Designing a nanobody against a DUF2711 family protein

This site on a DUF2711 family protein from Bacillaceae poses a mixed chemical problem. It consists mostly of loops, where a tryptophan and aliphatic side chains lie among acidic residues, so a binder must cover greasy surface without stranding charges. All structures and outcomes here are computational predictions, plausible estimates rather than measured results.

Target: MKKQIKQKGESLMLDYIWLDDNSPILDQLPHNFTSAAILLHPFVQMPMGWGQNKRENEHIYPTDEEILKYGKPVSWDAIINKSKLSTYEELAVALKTSIAALRREYAREDLADKLKSSMESDLYYLDEDFPTVFLVNDLLNLLSSKGAKKLSYSDPILDKRGNIELKNLNALGVSELSLKEVMITDENMDFSFMNVYDSFITIIMAKGNDINNIVSSINLEAIVCSKNTYINWYSKA

Starting nanobody: QVQLQESGGGLVQAGGSLRLSCAASGSVTSNDIMGWYRQAPGKQREFVAISKGSNTRYAGSVKGRFTISRDNAKNTVYLQMNSLEPEDTAVYYCNVRIGSDTYWGQGTQVTVSA

Predicted complex (target, then binder):
């Protein structure tokens, strides 16, 4: 197989990281990435009456275009404050239970019911795989602000990879790079992000301790990874 | 070099079940990717399910109905297909990925009649 990789940057292309739950996240990253965070995908509030105006044959869930134009992000903190849920861990378990993403012994239908009962009119669940488009927009802006011009991407399901210029990519286009999961890395391998199957989160990773600065400067909810943070972070509460 | 042998296809009524098997020859480990893809006539090959170590992934159209599993001692991957629908009719291909190398089986026909 011939690669379509130019001489410059060939040694810098990274494949998607298949995280397992047997070691901490930080122990599973390429050596150049020594800090990481779990970014919590926001829920979406649409304007009052949005769902009532949908035609019978239209998708109930708003499109990414509609979310960007009319929607507002809703944090996990805000959902917890409105509900009888108490922690990020409970909300994660509720979300994963609602899509049957936990084995029976770990599923919590009581938590899923608490979440469902707190869902207001025109408040929509986040997608289990793809990050809410607001988060994607923020991540692309972050990469741009750091001077990135060229990105590599990797789809682990289709075994596809490629390069794209950042100026040719917007938040609506990121989901077109992959079937379900994608890892996106800047050309200098300073930063990477990847969404995770059935998890409602995106992992962002950086060299050194840059993640701490990034998380403090971004307007999104995050759990900064320690040496003890696992991909099933919600089960160790 | 890896060679793949699929089996278990056939004709089944809607609502029925089939179990596909794919035995791999050669050096395949539990951390190598094994999976199933399918191609209906006139359509592109599409993802069905994959397994890597403890990780599994499913296409949305089969989630809850199909189950991928492995017997690592036999280097064999299985696809249990339940609640089959006519839309599941396709040639099913076994796929194995070892590093940058990709191997495909010859395919096995699954036909689901109404």
């Amino acid at each position: 197989m011939k690669k379509q990789i130019k001489q410059k940057g060939e040694s810098l292309m990274l494949d998607y990281i298949w995280l397992d739950d047997n070691s901490p996240i930080l122990d599973q990253l390429p050596h150049n990435f020594t800090s990481a965070a779990i970014l919590l995908h926001p829920f979406v509030q649409m304007p009052m009456g949005w769902g009532q105006n949908k035609r019978e044959n239209e998708h109930i869930y708003p499109t990414d275009e509609e979310i960007l134009k009319y929607g507002k992000p809703v944090s996990w903190d805000a959902i917890i404050n409105k509900s009888k849920l108490s922690t990020y861990e409970e909300l994660a378990v509720a979300l994963k239970t609602s899509i049957a993403a936990l084995r029976r012994e770990y599923a919590r239908e009581d938590l899923a019911d608490k979440l469902k009962s707190s869902m207001e009119s025109d408040l929509y669940y986040l997608d289990e795989d793809f990050p809410t488009v607001f988060l994607v927009n923020d991540l692309l802006n972050l990469l741009s602000s750091k001077g990135a011009k060229k990105l590599s991407y990797s789809d682990p399901i289709l075994d596809k990879r490629g390069n794209i210029e950042l100026k040719n990519l917007n938040a609506l286009g990121v989901s077109e790079l992959s079937l379900k999961e994608v890892m996106i890395t800047d050309e200098n391998m300073d930063f990477s992000f990847m969404n995770v199957y059935d998890s409602f989160i995106t992992i962002i990773m950086a060299k050194g301790n840059d993640i701490n600065n990034i998380v403090s400067s971004i307007n999104l909810e995050a759990i900064v990874c320690s040496k003890n943070t696992y991909i099933n972070w919600y089960s160790k509460a | 070099q890896v060679q793949l042998q699929e089996s278990g296809g056939g004709l089944v009524q809607a609502g029925g079940s089939l179990r596909l098997s794919c035995a791999a020859s050669g050096s395949v480990t539990s951390n190598d990717i094994m999976g199933w893809y399918r191609q209906a006539p006139g359509k592109q090959r599409e993802f069905v399910a994959i397994s890597k170590g403890s990780n599994t992934r499913y296409a949305g159209s089969v989630k809850g109905r199909f189950t991928i599993s492995r017997d690592n001692a036999k280097n064999t991957v299985y696809l249990q297909m339940n609640s089959l629908e006519p839309e599941d009719t396709a040639v099913y291909y076994c796929n194995v990925r070892i590093g940058s190398d990709t191997y495909w089986g010859q395919g096995t026909q699954v036909t689901v009649s109404a």

Residues are numbered sequentially along each chain, not by an antibody scheme. Each round makes substitutions in the incumbent, the best nanobody so far.

Round 1. Problem: Binder R57, in CDR2, lies against target W18, I157, E181 and Y197 and forms a salt bridge with E181. The backbone of binder Y58 hydrogen-bonds to target Y197. What do R57I and Y58M do? Solution: The variant ranks far worse and has no reliable docked arrangement. Isoleucine cannot make the salt bridge, a plausible cause, though either substitution could contribute.

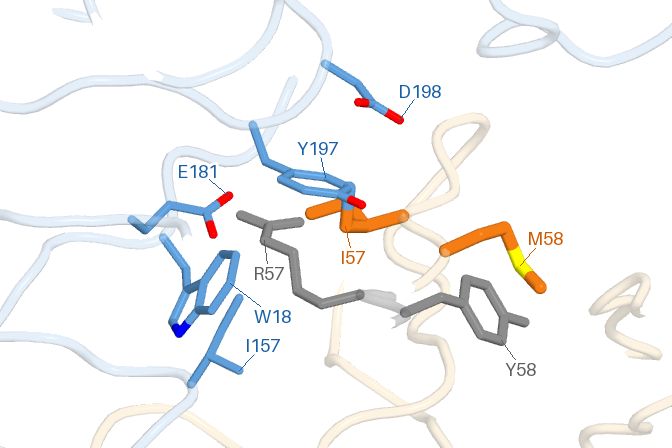
R57I and Y58M near target W18, I157, E181, Y197 and D198, with old side chains gray, new ones orange and target residues blue. Here and below, any dashes link polar atoms that lie close in one sampled model; the discussion ignores those that don't recur across predictions.

Round 2. Problem: Binder R97, in CDR3, hydrogen-bonds to the backbone of target P156 and rests against D159. How does R97N fare with R57K, at the salt bridge? Solution: Predicted affinity falls steeply, and the model cannot place the binder with certainty. Both replacements give up arginine's reach and flat guanidinium group, which may matter at either position.

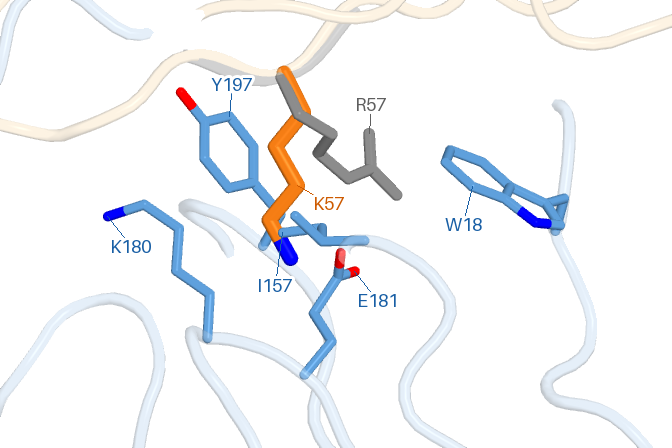
R57K, overlaid on the earlier pose, with target W18, I157, K180, E181 and Y197.

Round 3. Problem: Binder I33, in CDR1, contacts target W18, while S54, in CDR2, grazes target D20. What follows from I33M and S54A? Solution: This pair scores far below the incumbent. Neither new residue holds a contact, although binder T102 gains a hydrogen bond to target D159. Flexible methionine may fit the tryptophan poorly, but the effects are not separated.

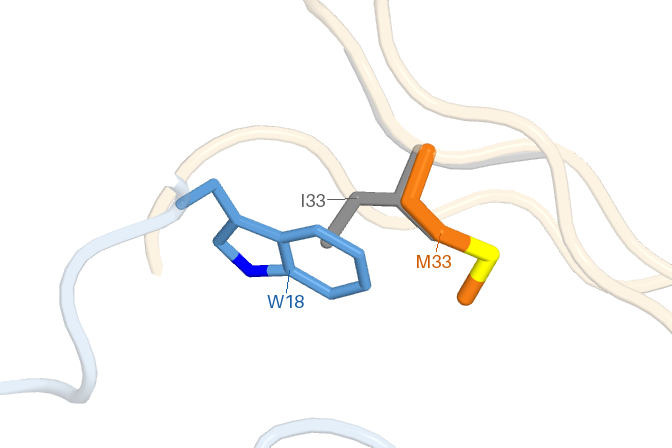
I33M beside target W18.

Round 4. Problem: Binder I50, in CDR2, sits against target W18 and I157, which R57 also touches. What happens with I50F and R57I? Solution: The design is expected to be a much weaker binder, with no dependable pose. Phenylalanine may crowd the patch, but losing the arginine could be enough.

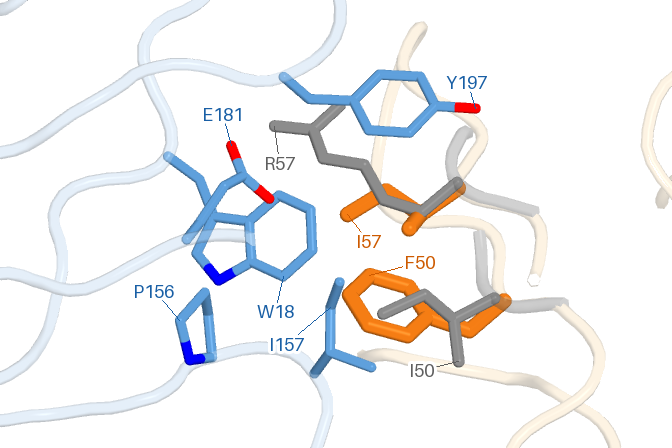
I50F and R57I, overlaid on the earlier pose, with target W18, P156, I157, E181 and Y197.

Round 5. Problem: Binder Y58 bonds through its backbone to target Y197, and R97 meets target P156 and D159. What is the effect of Y58V with R97E? Solution: The result ranks far worse, and its docking is uncertain. Glutamate would bring negative charge near D159 and cannot donate a hydrogen bond to a backbone carbonyl. The valine may also play a part.

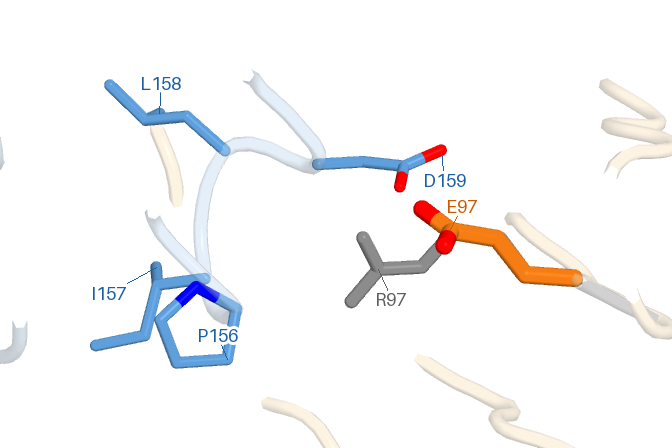
R97E, overlaid on the earlier pose, with target P156, I157, L158 and D159.

Round 6. Problem: Binder S54 only brushes target D20, and Y58 reaches Y197 through its main chain. How do S54G and Y58V compare with the incumbent? Solution: They score far below it, without a convincing pose. The original contacts do not explain so large a loss. Glycine might loosen CDR2, or the aromatic ring might support the local structure.

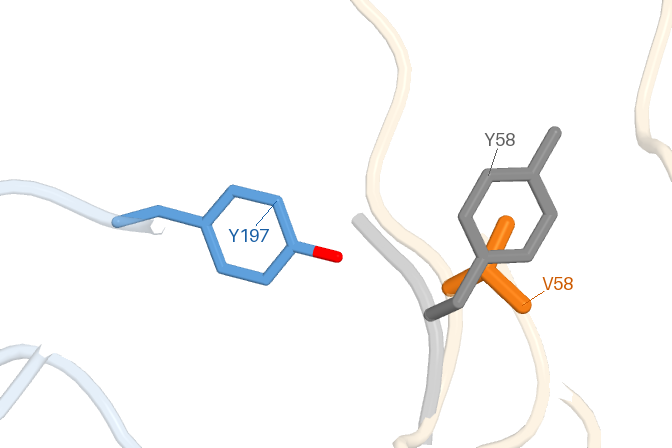
Y58V, overlaid on the earlier pose, with target Y197.

Round 7. Problem: Binder I50 touches target W18 and I157. What does swapping it for its isomer, I50L, do? Solution: Predicted affinity rises, and this design becomes the incumbent. L50 touches the same residues, so the gain probably comes from shape: leucine branches farther from the backbone and may settle more comfortably against this nonpolar patch.

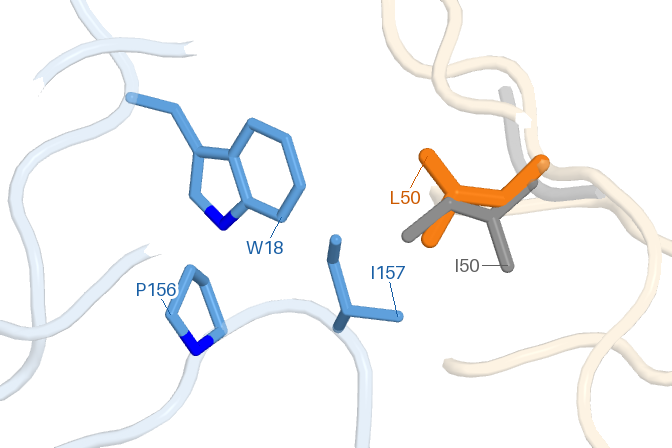
I50L with target W18, P156 and I157.

Round 8. Problem: Binder L50 covers target W18 and I157, and R57 pairs with E181. What comes of L50K and R57K? Solution: The variant ranks far worse, and no trustworthy complex emerges. K50 would put a charge against greasy surface, while K57 may not reproduce arginine's packing. Either could be responsible.

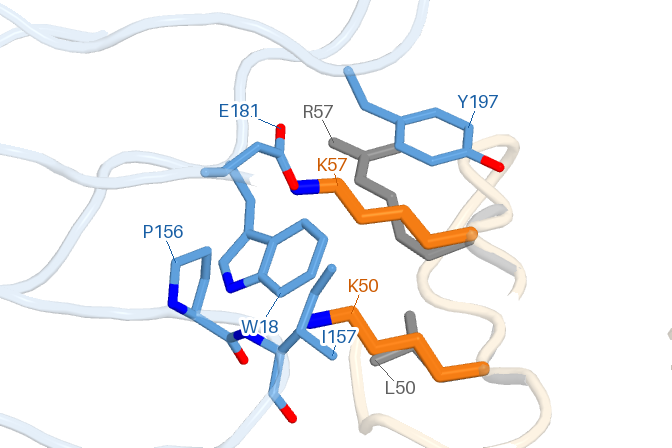
L50K and R57K, overlaid on the earlier pose, with target W18, P156, I157, E181 and Y197.

Round 9. Problem: In the incumbent, CDR2 residue N55 contacts target W18 and hydrogen-bonds to the backbone of L19. Binder Y58 still bonds to Y197. What about N55Q and Y58F? Solution: This is expected to be a stronger binder, and both substitutions join L50 in the incumbent. Q55 keeps the L19 bond but no longer leans on W18, and F58 keeps its backbone bond. The tyrosine hydroxyl appears dispensable, but the contacts do not reveal which change helps.

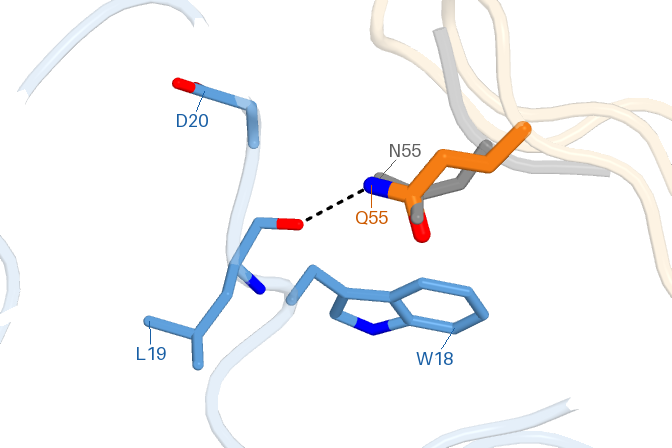
N55Q with target W18, L19 and D20.

Round 10. Problem: Binder T56, in CDR2, has only glancing contact with target Y197. How does T56K perform? Solution: It scores below the incumbent. Lysine remains just as marginal to the interface, so contacts offer no explanation. Threonine may simply suit the local backbone better.

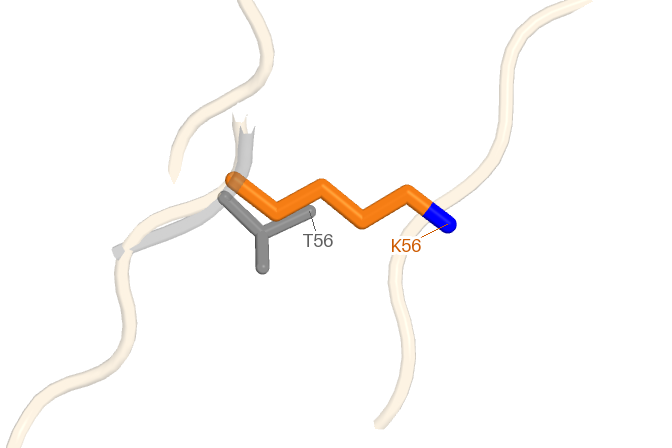
T56K, with no target residue close enough to draw.

Round 11. Problem: Binder I33 rests on target W18. What does shortening it by one carbon, I33V, do? Solution: Predicted affinity is essentially unchanged, and the incumbent stays. Valine has no persistent target contact, suggesting that this contact with W18 adds little. Its loss alone is therefore unlikely to explain round 3.

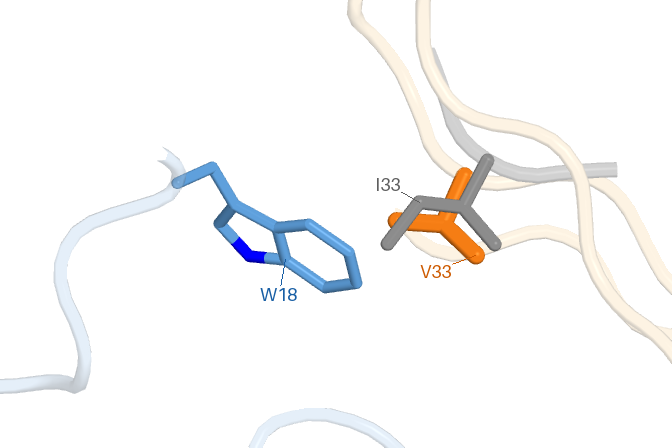
I33V beside target W18.

Round 12. Problem: Binder K52, in CDR2, lies against target W18, and T102, in CDR3, skims target D159. What results from K52R and T102S? Solution: The pair ranks worse. R52 still meets W18, while S102 has no lasting contact. The bulkier arginine may fit less well, though the serine cannot be excluded.

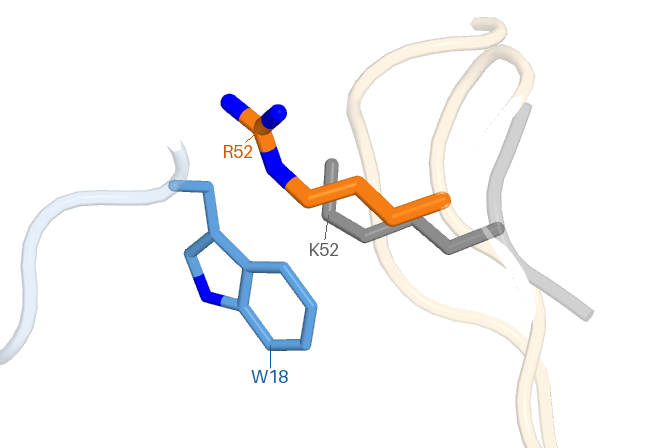
K52R beside target W18.

Round 13. Problem: Binder Q55 hydrogen-bonds to the backbone of target L19, and F58 uses its own backbone to bond to Y197. Where do Q55A and F58P leave the design? Solution: It is expected to be a far weaker binder, and its placement is unresolved. Alanine has no side-chain amide, and proline lacks a backbone NH and constrains the chain, so both hydrogen bonds may be at risk.

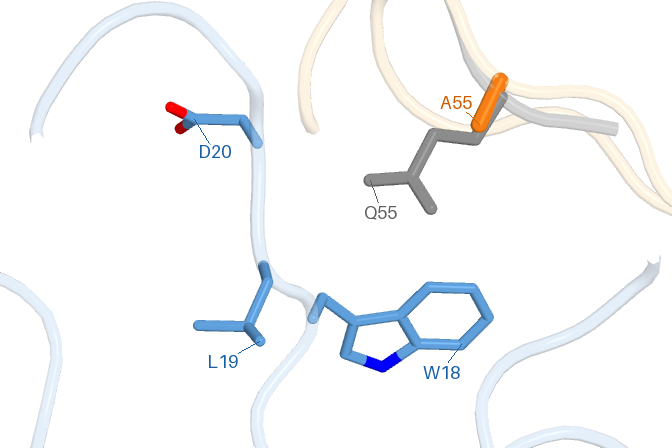
Q55A, overlaid on the earlier pose, with target W18, L19 and D20.

Round 14. Problem: Binder R57 spans target W18, I157, Y197 and E181. What does R57H do by itself? Solution: Predicted affinity falls sharply, with no credible pose. This isolates position 57. Histidine is shorter and mostly neutral, so it probably cannot both cover those residues and pair with E181.

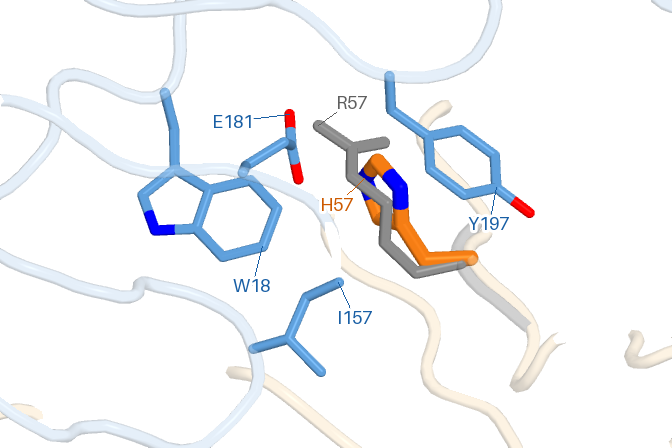
R57H, overlaid on the earlier pose, with target W18, I157, E181 and Y197.

Round 15. Problem: In CDR3, binder S100 has no regular target contact, and T102 lightly touches target D159. What do S100H and T102S bring? Solution: The variant scores above the incumbent and replaces it, carrying both substitutions forward. H100 hydrogen-bonds to target D15 and D159 and lies against D159 and R161. S102 makes no stable contact, while framework Y37 now touches target L158. The histidine's reach to the aspartates is the likeliest source of the gain, although it is not tested alone.

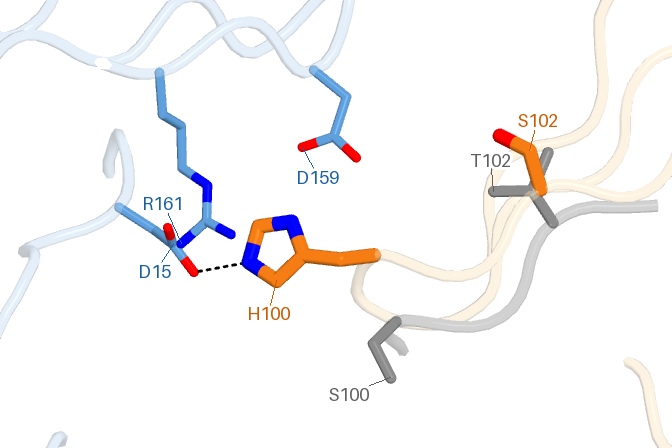
S100H and T102S with target D15, D159 and R161.

Round 16. Problem: Binder R57 combines nonpolar packing with its salt bridge to target E181. How does R57L fare? Solution: It ranks far worse, and the model finds no secure docking. Hydrophobic bulk alone seems insufficient. As with the other replacements here, the likely deficit is arginine's combination of length, flat shape and charge.

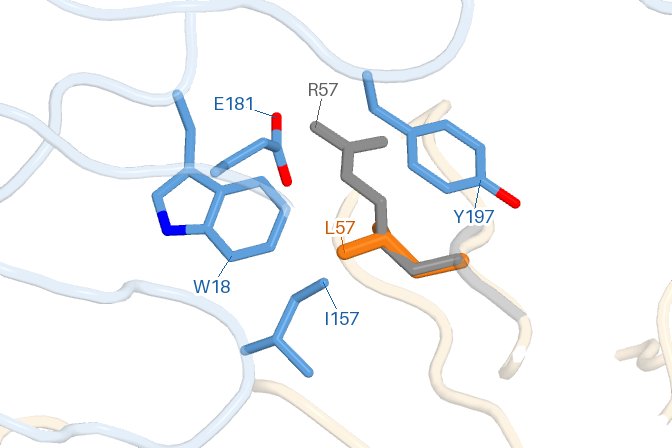
R57L, overlaid on the earlier pose, with target W18, I157, E181 and Y197.

Round 17. Problem: Binder G99, in CDR3, is just within reach of target D159. What does G99A change? Solution: It scores about level with the incumbent, which is retained. Alanine's contact is equally faint, so the added methyl appears to be tolerated without contributing.

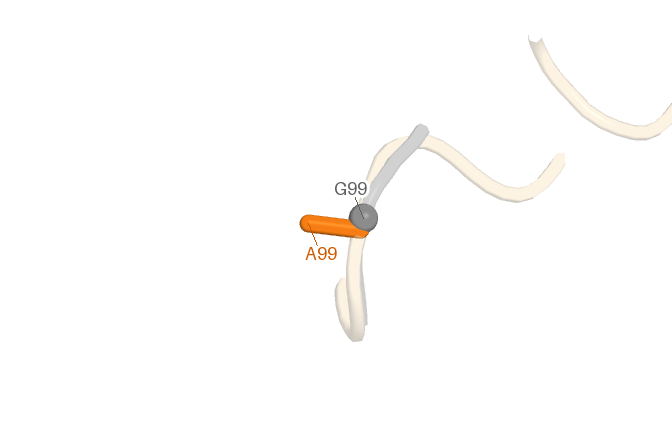
G99A, with no target residue close enough to draw.

The best design is the one from round 15, with I50L, N55Q, Y58F, S100H and T102S. It ranks far better than the start, and its interface is predicted with confidence.

Final nanobody: QVQLQESGGGLVQAGGSLRLSCAASGSVTSNDIMGWYRQAPGKQREFVALSKGSQTRFAGSVKGRFTISRDNAKNTVYLQMNSLEPEDTAVYYCNVRIGHDSYWGQGTQVTVSA

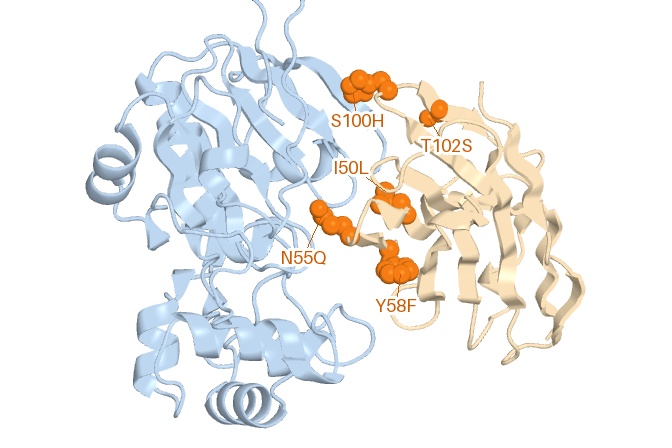
The final complex, with the target pale blue, the binder pale orange and side chains that differ from the start as orange spheres.

The predictions favor a binder that covers target W18 and I157 and answers the surrounding acids. Arginine at binder position 57 is the clearest requirement, packing there while pairing with target E181. Leucine is preferred at 50, with K52 alongside W18, while 33 accepts isoleucine or valine. An amide at 55 and an aromatic residue at 58 accompany the hydrogen bonds to target L19 and Y197.

In CDR3, the favored design uses R97 to bond to the backbone of target P156 and I157, and H100 to reach D15 and D159. Its framework contributes too, though untested by substitution: Y37 meets target I157 and L158, F47 covers I157 and L179, and K63 forms salt bridges with E128 and D198.

The predictions argue against replacing R57 or putting lysine at 56. On the weaker evidence of paired substitutions, they also discourage replacing R97 or S54, a charged or bulky residue at 50, a nonaromatic residue at 58, methionine at 33, arginine at 52 and alanine at 55.